Side-chain edits in a nanobody against antibiotic biosynthesis monooxygenase

The target was antibiotic biosynthesis monooxygenase from Bacteroidota: MHIYITAIIKSKPVHQEEVYSVLQNMVRETRKEQACLLYDLHQDLKDKNQFIFYEIWENEEGLYLHNQQNYIKEFGYIVSEKLQETPQIYLTRKMPYN

The starting nanobody, numbered sequentially like the target, was: EVQLVESGGGVVQPGGSLRLSCAASGFTFRYYVMEWVRQAPGKGPEWVSSIGANGGTKLYADSVKGRFTISRDNSKNTLYLQMNSLRPEDTALYYCARGILSLFGFQPGFFDYSSQGTLVTVSS

Backbone model:
């Protein structure tokens, strides 16, 4: 079963440009991963510090391998210092409808 | 169904040692970061330690560094916490927790399932 993820990241205002640069690199590198089916970065229309990822992953193994990548570890290093709060991460399934 | 069952709690004198175990079932254990969390009477939860899926990366709260050792055996789906040089302030309910499948690396204190806990009491 595919895993659908929404993640919300709020940069500190003074670090917004650096955080955005890190997130852009994550998009470029993550889209090369075999298990990554979708990896889109969005910015809130009013709060420039708020970024939202929409992601689709093939399976748990793909997420496990993704979490081992150096560019993901690089993001992990800036969480405590450069984000307003820890990222909010929602692992979901797609609900059926026509 | 995800299940986490811990054991090994009890009463010990200051300076003593205990080893906690956490048996996991209902998920692919080797894919997940695992954690120990404790809650002292009348206080909120405190993250204690985390271990990476392969057992390579280990993180500790400053209050337990050098005294506690986290480990795991992926062939037995079991998580461990060796607690040495115990102090009265280590008295708490200890529970193990499964880390969220995080997209952002190793993030201590982020978990989606936890055990019910085992009481560790350090007293004379």
């Amino acid at each position: 079963m595919h895993i659908y993820i929404t993640a919300i990241i709020k940069s500190k205002p003074v670090h917004q440009e650096e955080v955005y640069s890190v997130l852009q690199n994550m998009v470029r590198e993550t889209r090369k991963e075999q298990a990554c089916l979708l990896y889109d970065l969005h910015q809130d229309l009013k709060d420039k510090n708020q970024f939202i990822f929409y992601e689709i992953w093939e399976n748990e193994e793909g997420l496990y391998l993704h979490n081992q990548q150096n560019y993901i570890k690089e993001f992990g290093y800036i969480v405590s210092e450069k984000l307003q709060e820890t990222p909010q991460i929602y692992l979901t399934r797609k609900m059926p409808y026509n | 169904e995800v299940q986490l069952v811990e054991s090994g709690g009890g009463v010990v004198q200051p300076g003593g040692s205990l080893r906690l175990s956490c048996a996991a079932s209902g998920f692919t254990f080797r894919y997940y970061v695992m954690e120990w969390v404790r809650q002292a009477p009348g206080k909120g939860p405190e993250w204690v330690s985390s271990i990476g899926a392969n057992g390579g990366t280990k993180l500790y709260a400053d209050s337990v560094k050098g005294r506690f050792t986290i480990s795991r055996d992926n062939s037995k789906n079991t998580l461990y916490l060796q607690m040495n040089s115990l102090r009265p302030e280590d008295t708490a309910l200890y529970y193990c927790a499964r880390g969220i499948l995080s997209l952002f690396g190793f993030q201590p204190g982020f978990f989606d399932y936890s055990s019910q806990g085992t009481l560790v009491t350090v007293s004379s």

All structures and binding outcomes here were computed, and none was measured.

The first design changed binder Gln107, which only grazed target Val79, Thr86 and Pro87. With Gln107Ser, the binder was predicted to hold the target about as firmly, so the start remained the incumbent, the best design so far. Serine brushed Thr86, and binder Phe104 lost its packing on target Ala7 and Met26 at no evident cost.

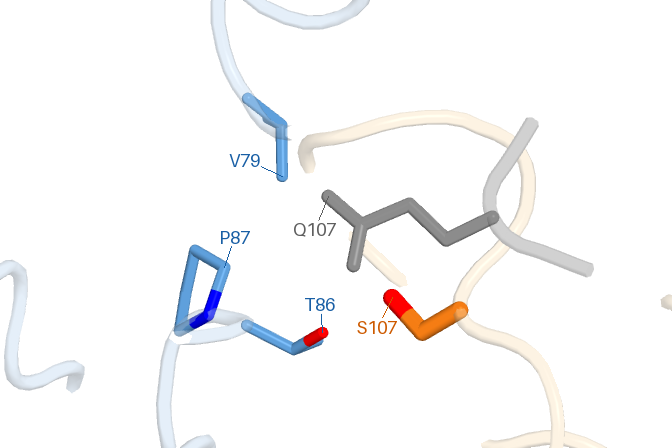
Gln107Ser is shown with the old side chain gray, the new one orange, and target Val79, Thr86 and Pro87 blue. Each close-up shows one of several predicted models, with close polar atoms joined by dashes; some don't hold up in repeat predictions, and the text doesn't count them.

Phe104Ile replaced a ring lying against target Ala7, Ile9, Met26, Phe53, Phe75, Pro87 and Ile89. I'd call this edit a predicted loser for binding. The model could not place the binder reliably. Isoleucine is hydrophobic too, but its branch next to the backbone may have fitted this pocket poorly.

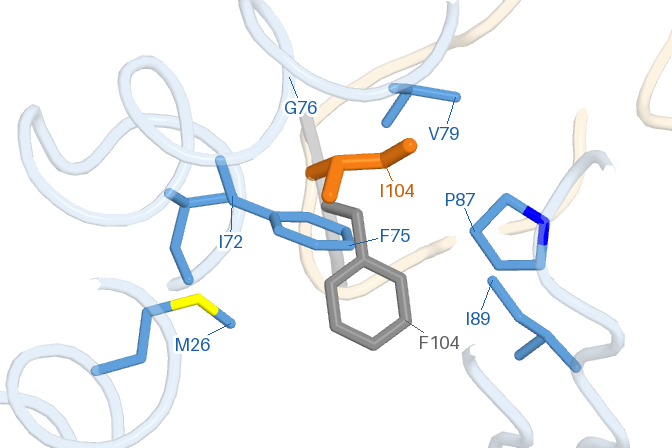
Phe104Ile is shown with target Met26, Phe75, Pro87 and Ile89.

Tyr31Arg removed a ring packed on target Glu60, Glu61 and Tyr64. The model expected binding to fall, and gave no dependable pose. A positive charge might seem suited to the glutamates, but the flat ring probably mattered more.

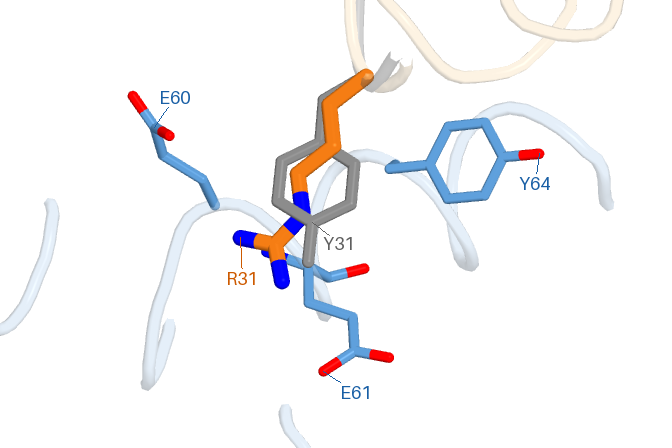
Tyr31Arg is overlaid on the incumbent's pose beside target Glu60, Glu61 and Tyr64.

Leu103Ala shortened a residue that packed on target Ile5, Leu63 and His66 and made a backbone hydrogen bond to Asn67. Once it was introduced, predicted binding improved greatly, and this design became the incumbent. Ala103 made a backbone hydrogen bond to target His66, while binder Phe104 and Gly105 gained such bonds to Asn67. Phe104 also traded target Pro87 for Glu55. The smaller side chain probably let the loop settle against the target helix.

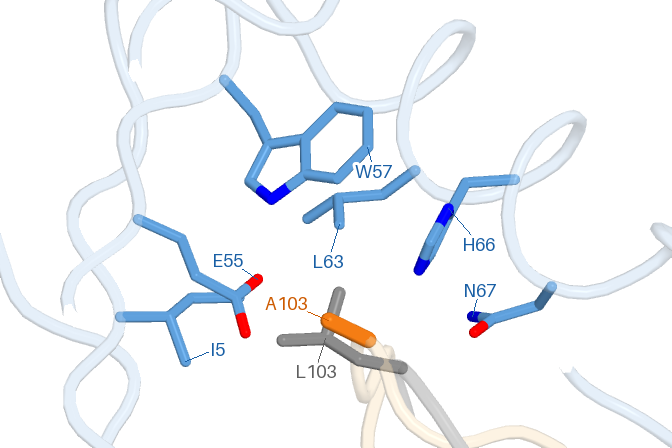
Leu103Ala is shown with target Ile5, Leu63, His66 and Asn67.

Tyr32Ile, Ala53Gly and Leu101Trp came together. On the target, Tyr32 had packed on and hydrogen-bonded to Glu60, Ala53 had touched Tyr64, and Leu101 had met Glu60 and Leu63. With these edits, the modelled binder held the target far less firmly. No trustworthy pose emerged, and the loss could not be assigned to one edit.

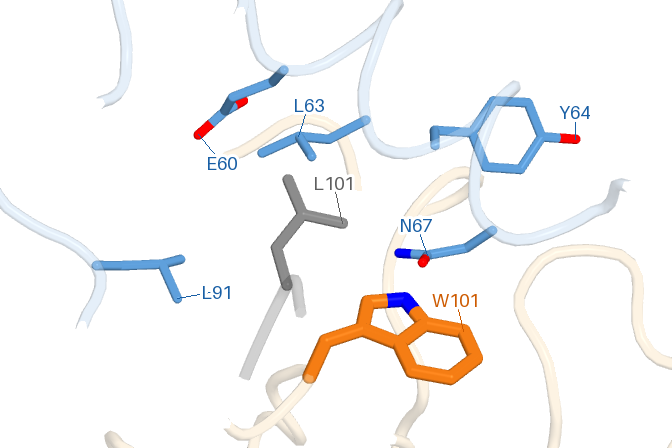
Leu101Trp is overlaid on the incumbent's pose near target Glu60, Leu63 and Leu91.

The next design combined Tyr32Asn, Asn54Ile and Gly105Ala. Tyr32 had bonded to target Glu60, Asn54 had skimmed Tyr64 and Gln68, and Gly105 had made a backbone hydrogen bond to Asn67. I'd call the set a heavy loser in predicted binding. Its placement was uncertain. Losing the tyrosine or restricting the flexible glycine position could each have hurt.

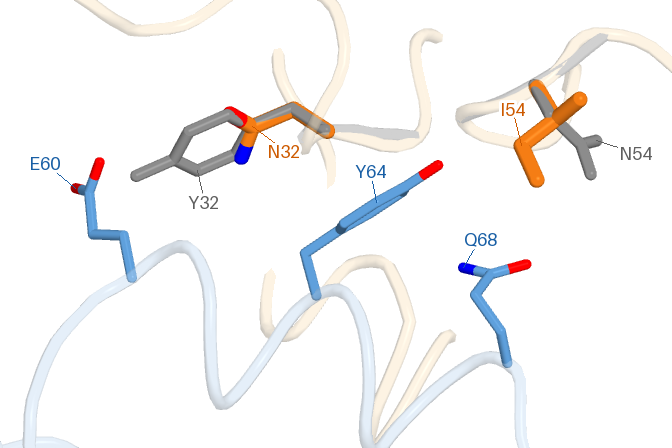
Asn54Ile and Tyr32Asn are overlaid on the incumbent's pose by target Glu60, Tyr64 and Gln68.

Gly105His changed only the glycine bonded to target Asn67. The model expected binding to fall sharply. Histidine packed on Asn67 without the backbone bond, binder Ala103 lost its bond to His66, and binder Phe104 left Ala7 and Ile9. Glycine likely permitted a close approach or a loop shape that a side chain disturbed.

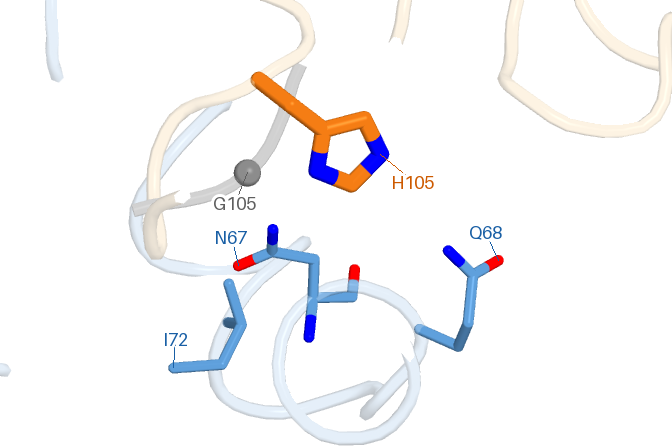
Gly105His is shown with target Asn67, Gln68 and Ile72.

Arg30Tyr, Leu101Ile and Ser102Arg followed. Arg30 had grazed target Tyr64, Leu101 had rested on Glu60 and Leu63, and Ser102 had touched Ile89 and made a backbone bond to Asn67. When these were introduced, predicted binding weakened greatly. Without a reliable pose, no contacts could explain why.

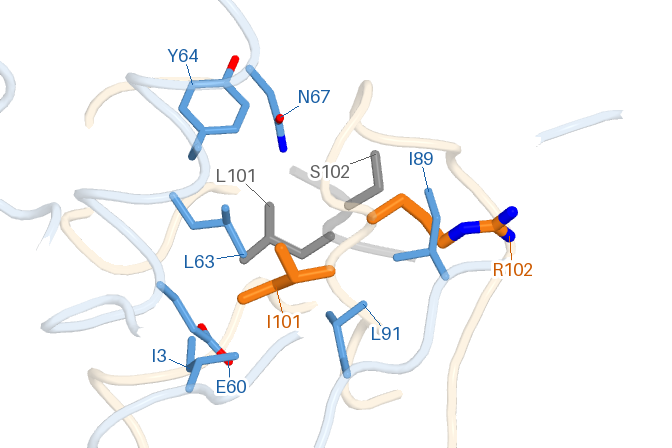
Leu101Ile and Ser102Arg are shown with target Glu60, Leu63, Asn67 and Ile89.

Tyr32Asn, Leu101Arg and Ala103Val altered, respectively, the residues bonded to target Glu60, packed on Glu60 and Leu63, and bonded to His66. With them, the binder was predicted to hold on far less firmly, and it could not be placed with confidence. Crowding by valine was plausible, but either other edit could have been responsible.

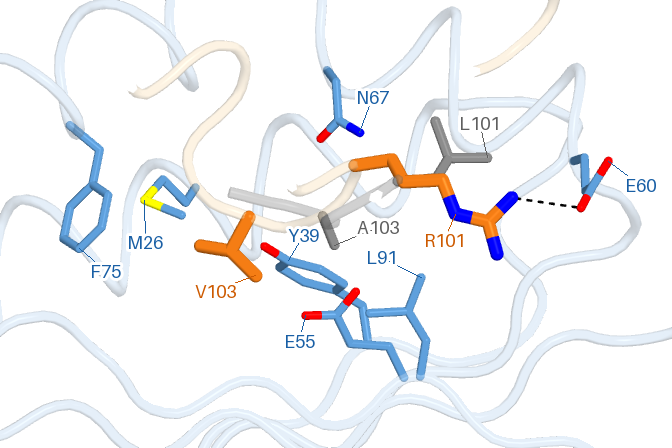
Ala103Val and Leu101Arg are shown with target Glu55, Glu60 and Asn67.

Ser102Phe enlarged a residue that touched target Ile89 and made a backbone bond to Asn67. On the prediction, I'd call it a loser by a wide margin. Phenylalanine kept Ile89 but lost the bond, and binder Phe104 came off target Glu55. The ring's bulk may have displaced the loop.

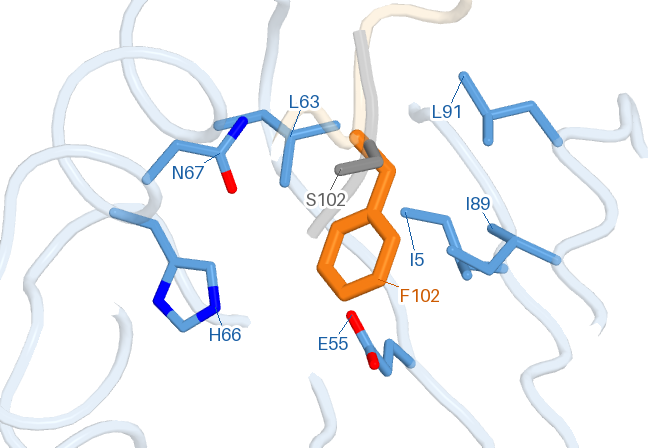
Ser102Phe is shown with target Glu55, Asn67 and Ile89.

Another design joined Tyr31Phe, Ala103Leu and Gly105Thr. Tyr31 had lain against target Glu60, Glu61 and Tyr64, while Ala103 and Gly105 had backbone bonds to His66 and Asn67. The model expected binding to drop steeply and found no convincing pose. Restoring leucine reversed an earlier gain and probably contributed, though the effects were not separated.

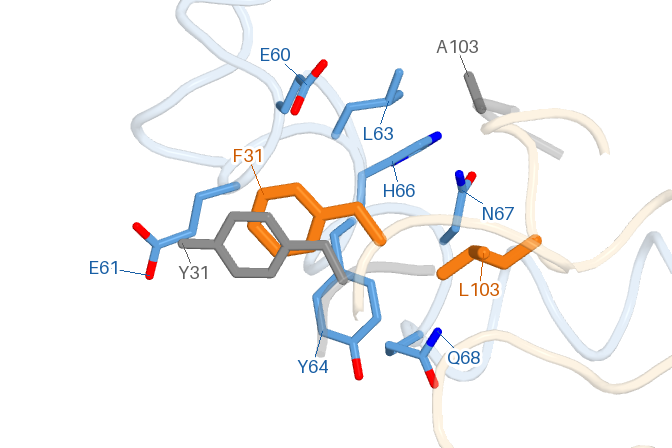
Tyr31Phe and Ala103Leu are shown with target Glu60, Tyr64, His66 and Asn67.

Asn54Asp put a negative charge on a residue in glancing contact with target Tyr64 and Gln68. With it introduced, predicted binding stayed about the same, and the incumbent stood. Aspartate brushed Gln68, and binder Ala103 gained packing on target Trp57. Position 54 seemed too peripheral to matter much.

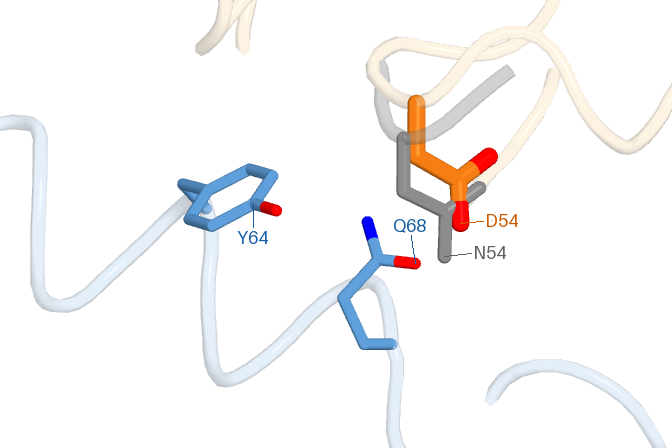
Asn54Asp is shown with target Tyr64 and Gln68.

Ala103Arg replaced the alanine bonded to target His66. With arginine, the modelled binder held the target much less firmly and had no dependable pose. A long, charged side chain probably could not be accommodated where the loop met the helix.

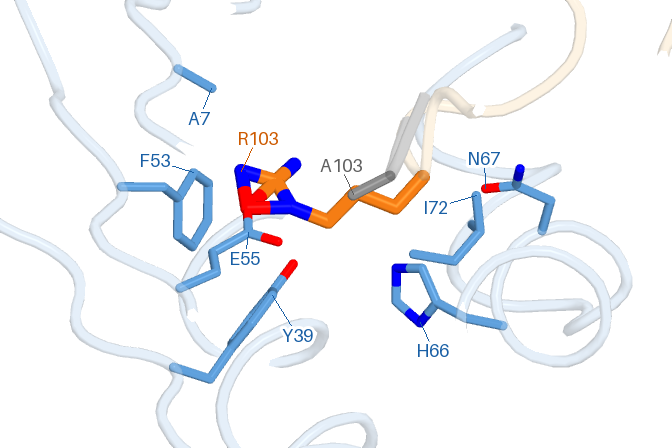
Ala103Arg is shown with target Tyr39, Glu55, His66 and Asn67.

Phe110Leu exchanged a ring that rested on target Thr86. I'd call it a predicted winner, and it joined Leu103Ala in the incumbent. Leucine only skimmed target Pro87 and Ile89, but binder Ile100 now packed on Ile89 and binder Gln107 on Pro87. The benefit was probably indirect, with less bulk letting neighbours move closer.

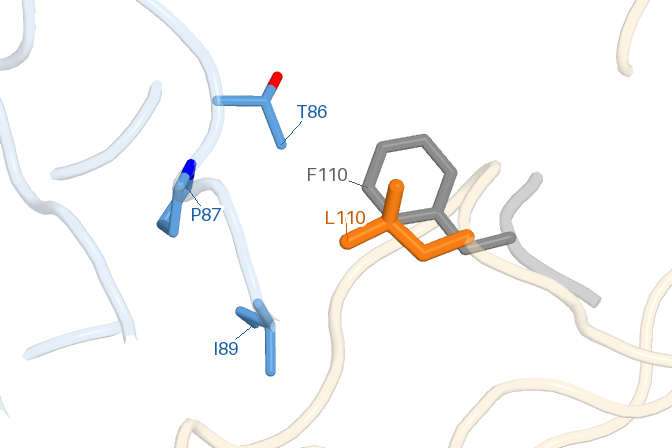
Phe110Leu is shown with target Thr86, Pro87 and Ile89.

Ala103Phe changed a residue that now had backbone bonds to target His66 and Asn67. The model expected binding to fall a long way. The ring packed on target Ala7, Ile9, Met26, Phe53, Glu55 and His66, and only the Asn67 bond remained. Binder Phe104 gained Pro87 but lost Met26, Phe53 and its own Asn67 bond. The rings apparently competed for one pocket, so extensive contact by one residue did not mean a better interface.

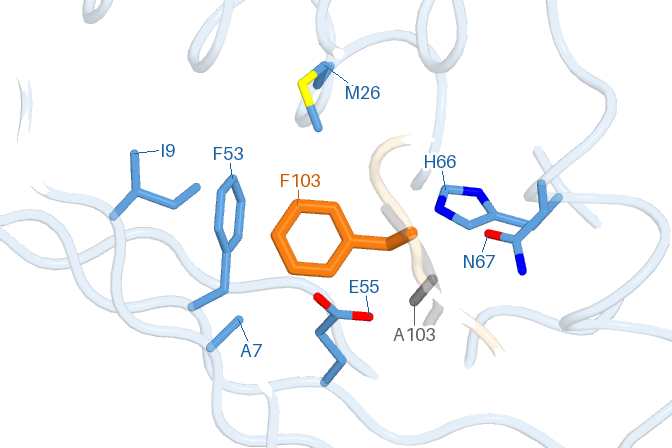
Ala103Phe is shown with target Ala7, Ile9, Met26, Phe53 and His66.

Arg30Asp, Asn54Asp and Leu101Met came next. Arg30 and Asn54 had lightly touched target Tyr64 and Gln68 respectively, and Leu101 had packed on Glu60 and Leu63. When the edits were introduced, predicted binding weakened. Asp30 still grazed Tyr64, Asp54 had no lasting contact, and Met101 kept only Leu63. Lost packing, or added negative charge near an acidic stretch of helix, might have been the cause.

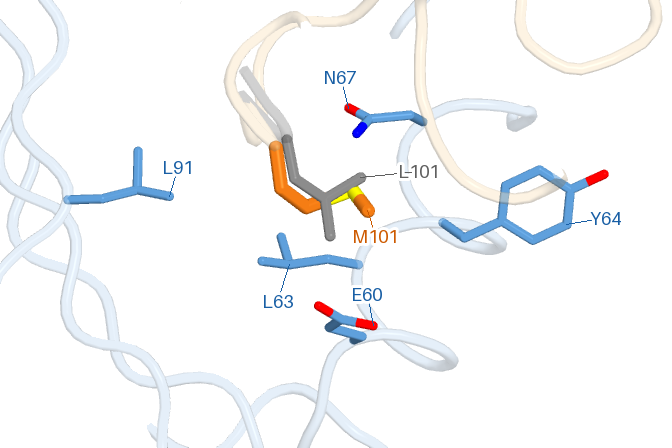
Leu101Met is shown with target Glu60, Leu63 and Tyr64.

Asn54Asp was also combined with Phe104Leu and Phe106Leu. Asn54 had brushed target Gln68, and Phe106 had no persistent contact. Phe104 had packed on target Ala7, Ile9, Met26, Phe53, Glu55, Phe75 and Ile89, with a backbone bond to Asn67. With these edits, the binder was predicted to hold the target more firmly, and all three entered the incumbent.

Leu104 packed on target Ile9, Phe75, Pro87 and Ile89 without the backbone bond, while contacts at 54 and 106 were unchanged. Binder Ser102 gained target Ile89, and binder Ala103 gained Trp57. Leucine branches farther from the backbone than isoleucine and may have fitted more easily, but no single edit could be credited.

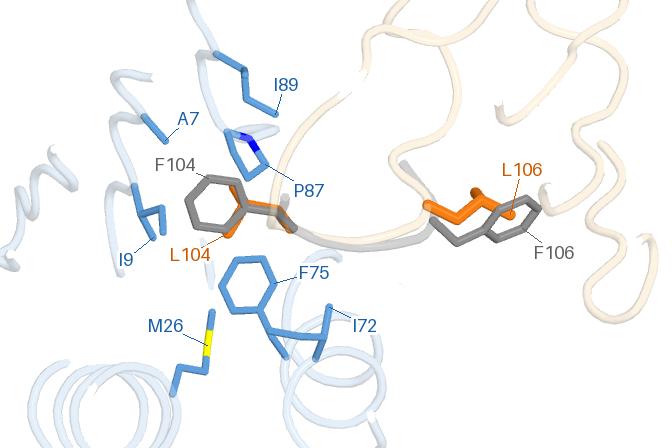
Phe104Leu and Phe106Leu are shown with target Ile9, Phe75, Pro87 and Ile89.

Gln107Ile replaced a polar side chain lying against target Pro87. I'd call it a winner for predicted binding, and it was kept. Isoleucine touched the same proline, so the gain may have come from matching that nonpolar ring with a nonpolar partner.

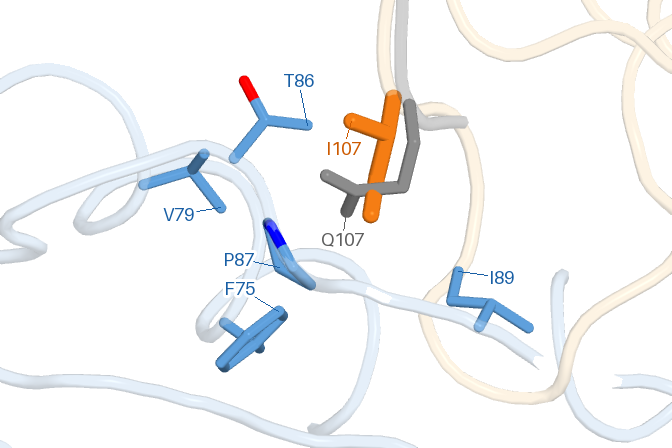
Gln107Ile is shown with target Val79, Thr86 and Pro87.

The best design overall carried Asn54Asp, Leu103Ala, Phe104Leu, Phe106Leu, Gln107Ile and Phe110Leu. It had a confidently modelled interface and was predicted to bind far better than the start. Its sequence was: EVQLVESGGGVVQPGGSLRLSCAASGFTFRYYVMEWVRQAPGKGPEWVSSIGADGGTKLYADSVKGRFTISRDNSKNTLYLQMNSLRPEDTALYYCARGILSALGLIPGLFDYSSQGTLVTVSS

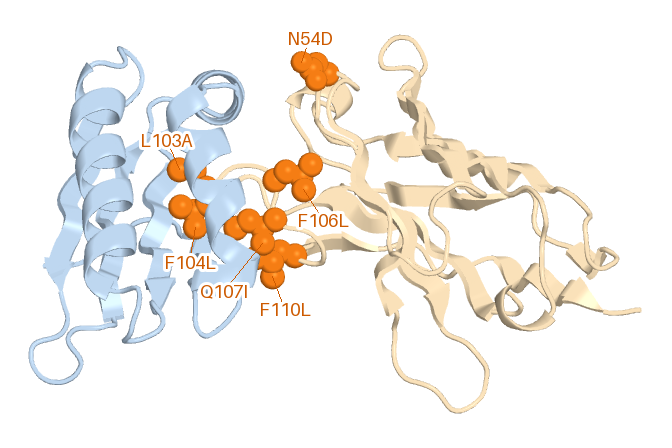
The final complex is shown with the target pale blue, the binder pale orange, and side chains differing from the start as orange spheres.

The predictions favored a binder loop lying close to target His66 and Asn67, held by backbone hydrogen bonds from the small residues Ser102, Ala103 and Gly105. Beside these, they favored hydrophobic side chains of moderate size: binder Leu104 against target Ile9, Phe75, Pro87 and Ile89, binder Ile107 on Pro87, and binder Leu110 on Thr86. Binder Tyr31, Tyr32, Ala53 and Leu101 covered the target helix from Glu60 to Tyr64 and seemed worth keeping, although only Tyr31 was edited alone. The predictions argued against bulky side chains at binder positions 102, 103 and 105 and, at least in the starting design, against isoleucine at 104 and arginine at 31.